Mutating a nanobody against peptidyl-tRNA hydrolase

The starting design is a nanobody that lies against peptidyl-tRNA hydrolase using its CDR3 loop, its CDR2 loop and one face of its framework. All structures and binding effects described here are computed predictions, not laboratory measurements.

Target sequence: MVEYKQCIIIRDDLKLSKGKLAVQVAHAAVSAAEWASRSDLENWKEGGQKKVVLRVEKLQDLFELKEKARREGLSTALITDAGLTEIAPGTVTVLGIGPARADYIDKVTGNLKLV

Starting nanobody: EVQLLESGGGEVQPGGSLRLSCAASGFTSKRYIMSWYRQAPGKQREWVSTIDIQGRKYYAESVKGRFTISRDNAKNTLYLQMSSLRAEDTAVYYCAALVLIWDKDNGIYYNAKDYWGQGTLVTVKP

Residues are numbered sequentially along each chain, not by an antibody scheme. In CDR3, Gly107, Tyr109 and Asn111 pair backbone to backbone with target Ala82, Thr80 and Leu78, along a strand and the loop after it, while neighboring side chains reach target His27 and Trp35. CDR2 sits by target Pro89 and Gly90. Framework residues Tyr37, Gln44, Arg45 and Trp47 cover the target helix that carries Phe63 and Glu67.

1. The first candidate changes CDR2 tyrosine 58 to histidine, replacing a ring that rests on target Leu59. The mutation is predicted to be advantageous and gives the new working design. Histidine keeps the Leu59 contact, while binder Arg56 shifts a hydrogen bond from target Thr91 to the Gly90 backbone. The smaller ring may let CDR2 settle more comfortably.

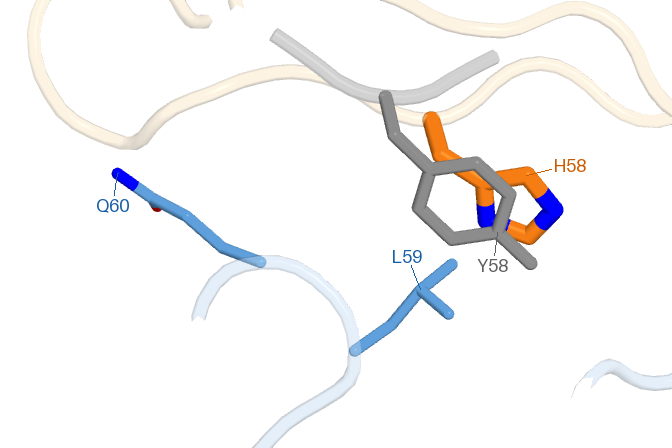
Tyrosine 58 to histidine beside target Leu59 and Gln60, with the old side chain gray, the new one orange and target residues blue. Each close-up shows one of several predicted models, with close polar atoms joined by dashes; the discussion ignores those that don't recur across predictions.

2. In CDR2, aspartate 52 to glutamine lengthens and neutralizes a side chain that grazes target Gly90. This candidate ranks far worse. Glutamine forms a hydrogen bond to the Gly90 backbone, but binder Arg56 loses its bonds to Pro89 and Gly90, suggesting that the longer residue displaces its neighbor.

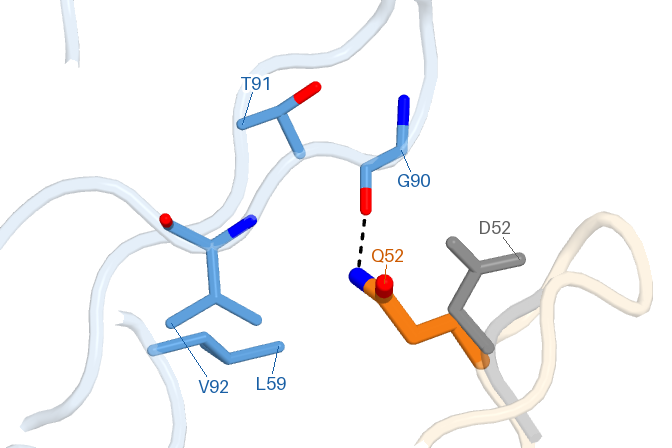
Aspartate 52 to glutamine, with target Leu59, Gly90, Thr91 and Val92.

3. Leucine 100 to glycine removes a CDR3 side chain in light contact with target Thr80. The mutation is predicted to weaken binding. Glycine makes no lasting contact, and binder Ile53 leaves target Gly90. Added backbone flexibility may make the loop's bound shape harder to hold.

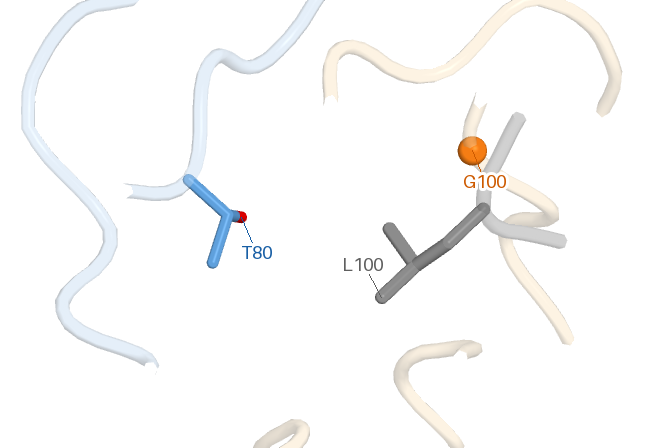
Leucine 100 to glycine, with target Thr80.

4. Leucine 98 to aspartate puts a charge where CDR3 brushes target Phe63, Lys66 and Leu78. The result is inferior by the score. Aspartate forms a salt bridge with Lys66, but binder Asp114 loses its own, and binder Ala112 leaves target Trp35. Trading one bridge for another probably cannot repay the cost of stripping water from a carboxylate among hydrophobic residues.

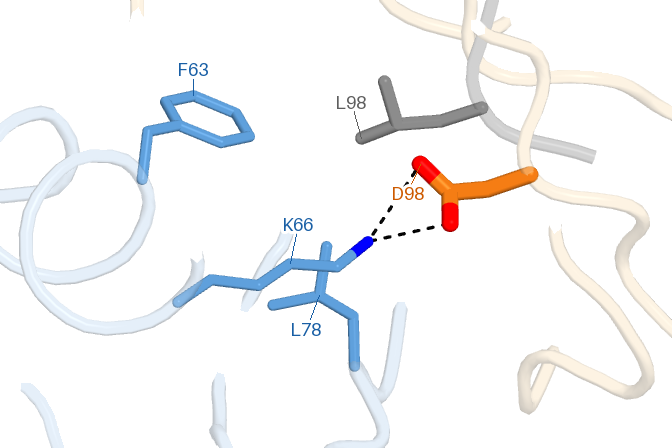
Leucine 98 to aspartate, with target Phe63, Lys66 and Leu78.

5. Two mutations come together: isoleucine 33 to leucine in CDR1 and isoleucine 101 to alanine in CDR3. Ile33 skims target Thr80 and Val92, while Ile101 has no persistent target contact. The pair is predicted to be severely damaging. No reliable bound arrangement emerges, so contacts cannot explain the loss, and neither mutation can be singled out.

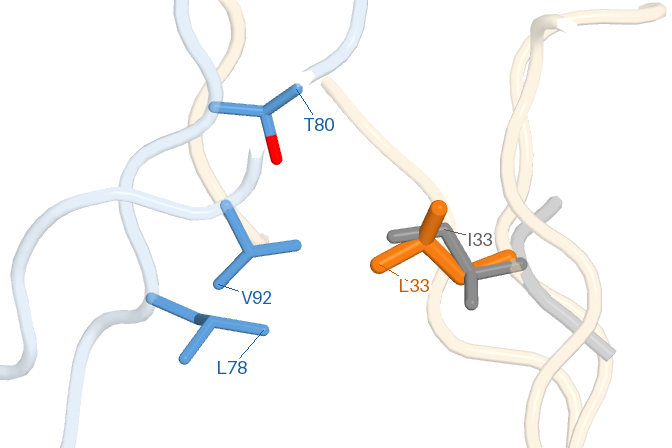
Isoleucine 33 to leucine, with target Leu78, Thr80 and Val92.

6. Alanine 112 to leucine enlarges a CDR3 residue lying against target Trp35. The mutation is predicted to be neutral and is not kept. Leucine also reaches target Ser31 and Ala77, so there seems to be room here, though extra hydrophobic contact alone brings no evident gain.

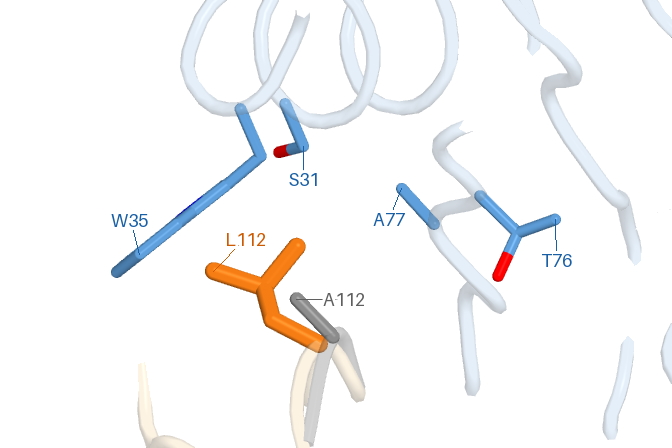
Alanine 112 to leucine, with target Ser31, Trp35, Thr76 and Ala77.

7. Histidine 58 to isoleucine exchanges the CDR2 ring on target Leu59 for a branched aliphatic group. It ranks worse than the working design. Isoleucine touches target Leu59, Gln60 and Phe63, and the framework contacts rearrange, with binder Arg45 no longer resting on target Glu67. Its shape may seat the binder less well on this helix, despite the broader local contact.

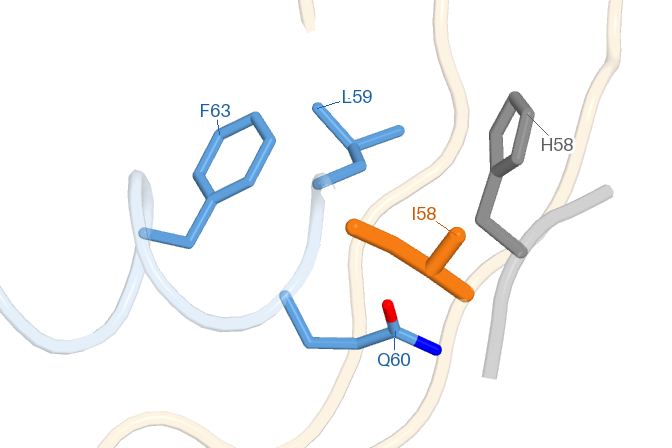
Histidine 58 to isoleucine, with target Leu59, Gln60 and Phe63.

8. Asparagine 111 to serine shortens a CDR3 residue that hydrogen-bonds to target Lys66 and pairs with the Leu78 backbone. The mutation is predicted to be tolerated, with no clear gain, and Asn111 stays. Serine preserves the backbone pairing and adds a side-chain bond to the Leu78 backbone, which may offset losing the Lys66 bond.

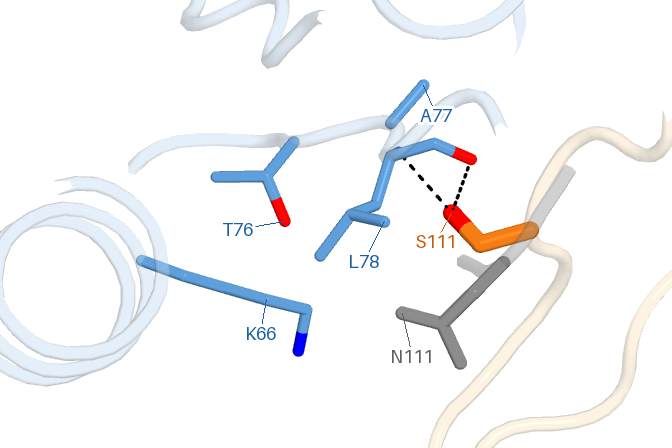
Asparagine 111 to serine, with target Lys66, Thr76, Ala77 and Leu78.

9. Arginine 56 to tyrosine replaces a CDR2 side chain that donates hydrogen bonds to the backbone of target Pro89 and Gly90. The predicted effect is deleterious. Tyrosine finds no stable contact, probably because its rigid ring cannot reach the carbonyls as flexible arginine does.

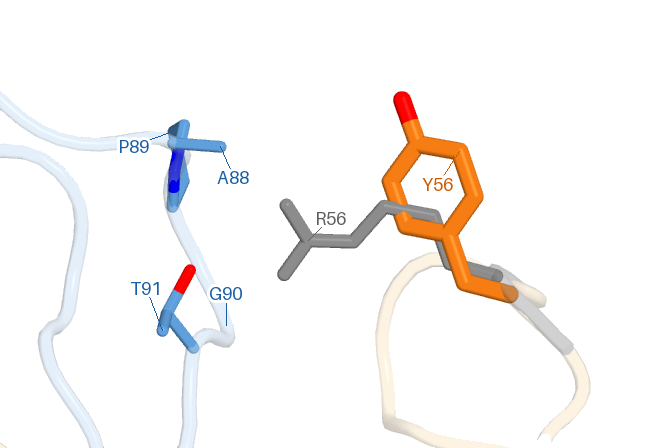
Arginine 56 to tyrosine, with target Ala88 through Thr91.

10. Arginine 56 to glutamine offers those same target carbonyls a flexible but neutral donor. This candidate ranks worse than the working design. Glutamine only grazes target Ala88. Taken with the tyrosine result, this suggests that arginine's reach or charge matters in this setting.

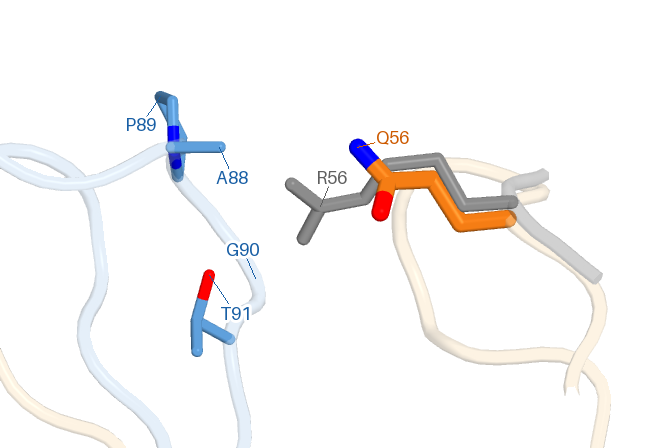
Arginine 56 to glutamine, with target Ala88 through Thr91.

11. Asparagine 111 to valine places a nonpolar group at the CDR3 position bonded to target Lys66 and Leu78. It is predicted to weaken binding greatly, and the complex cannot be modelled with confidence. Since serine is tolerated, the likely problem is valine's lack of polarity or its branching next to the paired backbone.

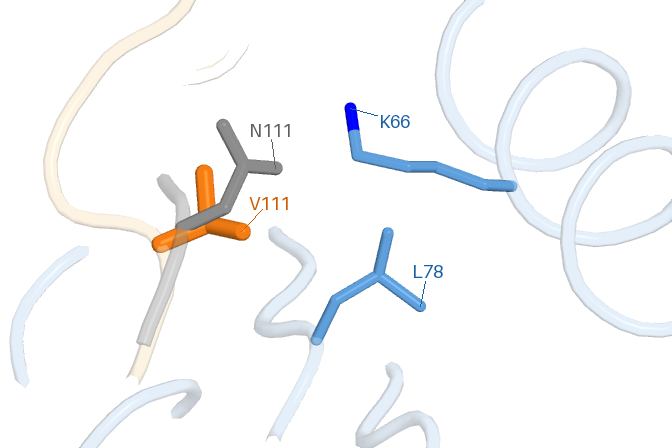
Asparagine 111 to valine, with target Lys66 and Leu78.

12. This candidate combines leucine 98 to isoleucine and tyrosine 109 to tryptophan in CDR3. Leu98 lightly touches target Phe63, Lys66 and Leu78, while Tyr109 pairs with the Thr80 backbone and covers Thr80 and Ala82. The combination is inferior by the score. Isoleucine leans on Lys66 and tryptophan retains tyrosine's contacts, but binder Ala112 leaves target Trp35. A small loop shift, caused by either mutation or both, may be responsible.

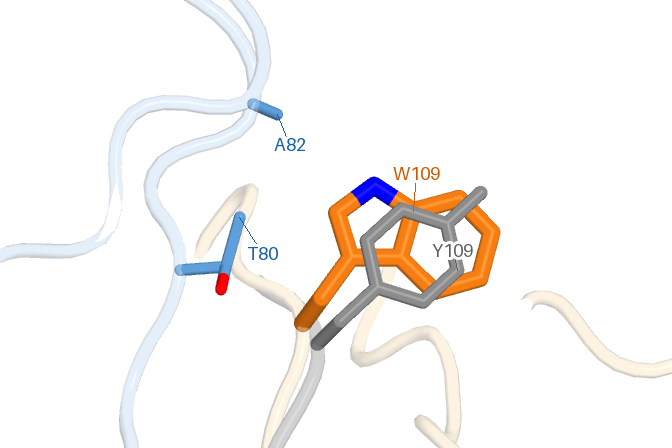
Tyrosine 109 to tryptophan, with target Thr80 and Ala82.

13. Tyrosine 110 to leucine removes a CDR3 ring that sits against target Ser31 in the working design. The candidate ranks far worse. With no dependable placement of the binder, the reason is uncertain, but the broad ring may brace CDR3 against the helix in a way leucine cannot.

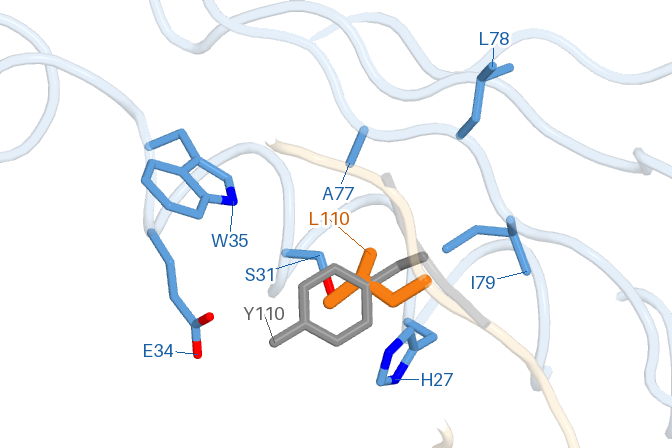
Tyrosine 110 to leucine, with target residues including His27, Ser31 and Trp35.

14. Alanine 112 to threonine adds a hydroxyl and a methyl group to the CDR3 residue facing target Trp35. The mutation is predicted to be beneficial and joins His58 in the working design. Threonine contacts target Ser31, Trp35 and Ala77, and its side chain hydrogen-bonds to Trp35. Leucine reaches the same residues without benefit, so the hydrogen bond or the more compact fit probably makes the difference.

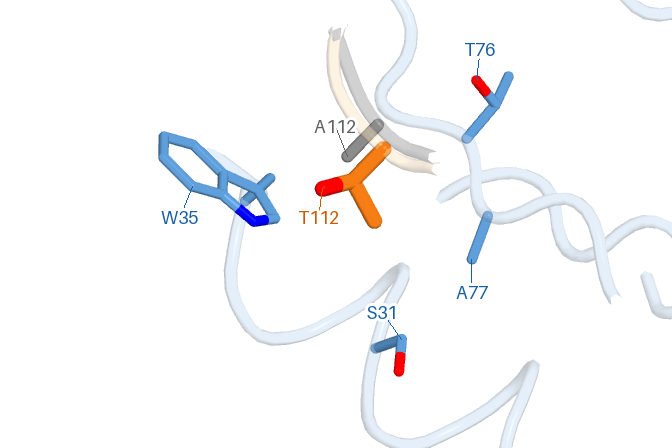
Alanine 112 to threonine, with target Ser31, Trp35, Thr76 and Ala77.

15. Isoleucine 33 to alanine in CDR1 comes with aspartate 52 to serine in CDR2. Ile33 only just reaches target Thr80 and Val92, as Asp52 does Gly90. The pair is superior by the score and is kept. Alanine has no consistent contact, and serine still grazes Gly90. Binder Arg56 loses its Gly90 bond, and the binder Tyr109 side chain leaves Thr80. These contacts do not explain the gain. Relief of crowding or removal of a poorly placed charge is possible, but neither mutation can be credited alone.

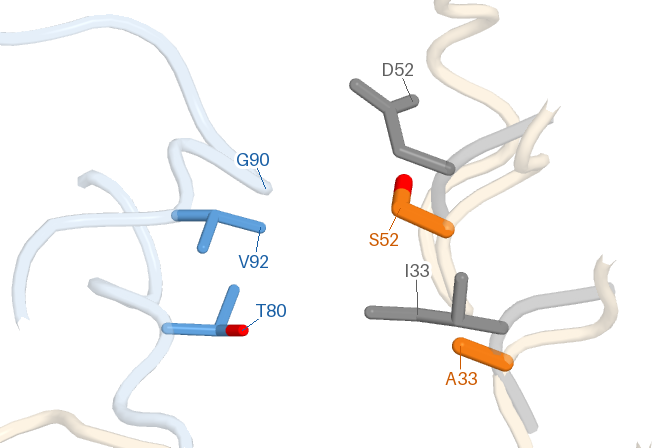
Isoleucine 33 to alanine and aspartate 52 to serine, with target Thr80, Gly90 and Val92.

The best design overall carries Ala33, Ser52, His58 and Thr112. It ranks far better than the starting design, and its interface is predicted with confidence.

Final nanobody: EVQLLESGGGEVQPGGSLRLSCAASGFTSKRYAMSWYRQAPGKQREWVSTISIQGRKHYAESVKGRFTISRDNAKNTLYLQMSSLRAEDTAVYYCAALVLIWDKDNGIYYNTKDYWGQGTLVTVKP

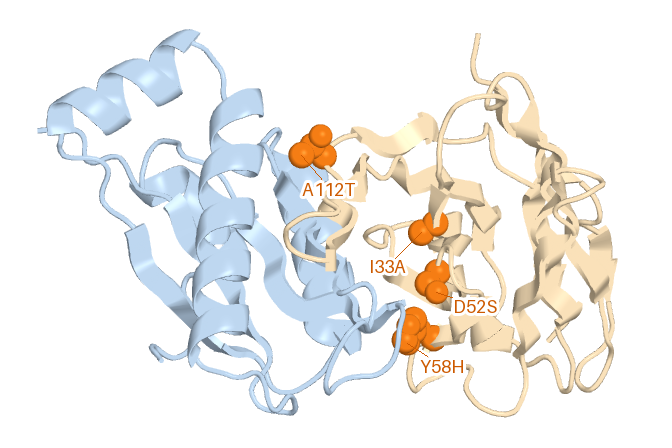
The final complex, with the target pale blue, the binder pale orange and the side chains that differ from the start as orange spheres.

For this target, the predictions favor a CDR3 whose residues 107, 109 and 111 pair with the backbone from target Leu78 to Ala82. Around that pairing they favor tyrosine at binder position 110, a small polar residue such as asparagine or serine at 111, and threonine at 112 to bond with target Trp35. Leucine remains preferred at binder positions 98 and 100, with Asp114 pairing with target Lys66. Binder Tyr37, Trp47 and Ile108 also line the modelled interface, although no mutation tests them.

Outside CDR3, the predictions favor histidine at binder position 58 against target Leu59, and small residues at 33 and 52 taken together. Arginine at 56 outranks tyrosine and glutamine where tested, though its hydrogen bonds are absent from the final model. The changes to avoid in the binder are glutamine at 52, isoleucine at 58, aspartate at 98, glycine at 100, leucine at 110 and valine at 111. Any new contact needs to be weighed against the contacts it displaces.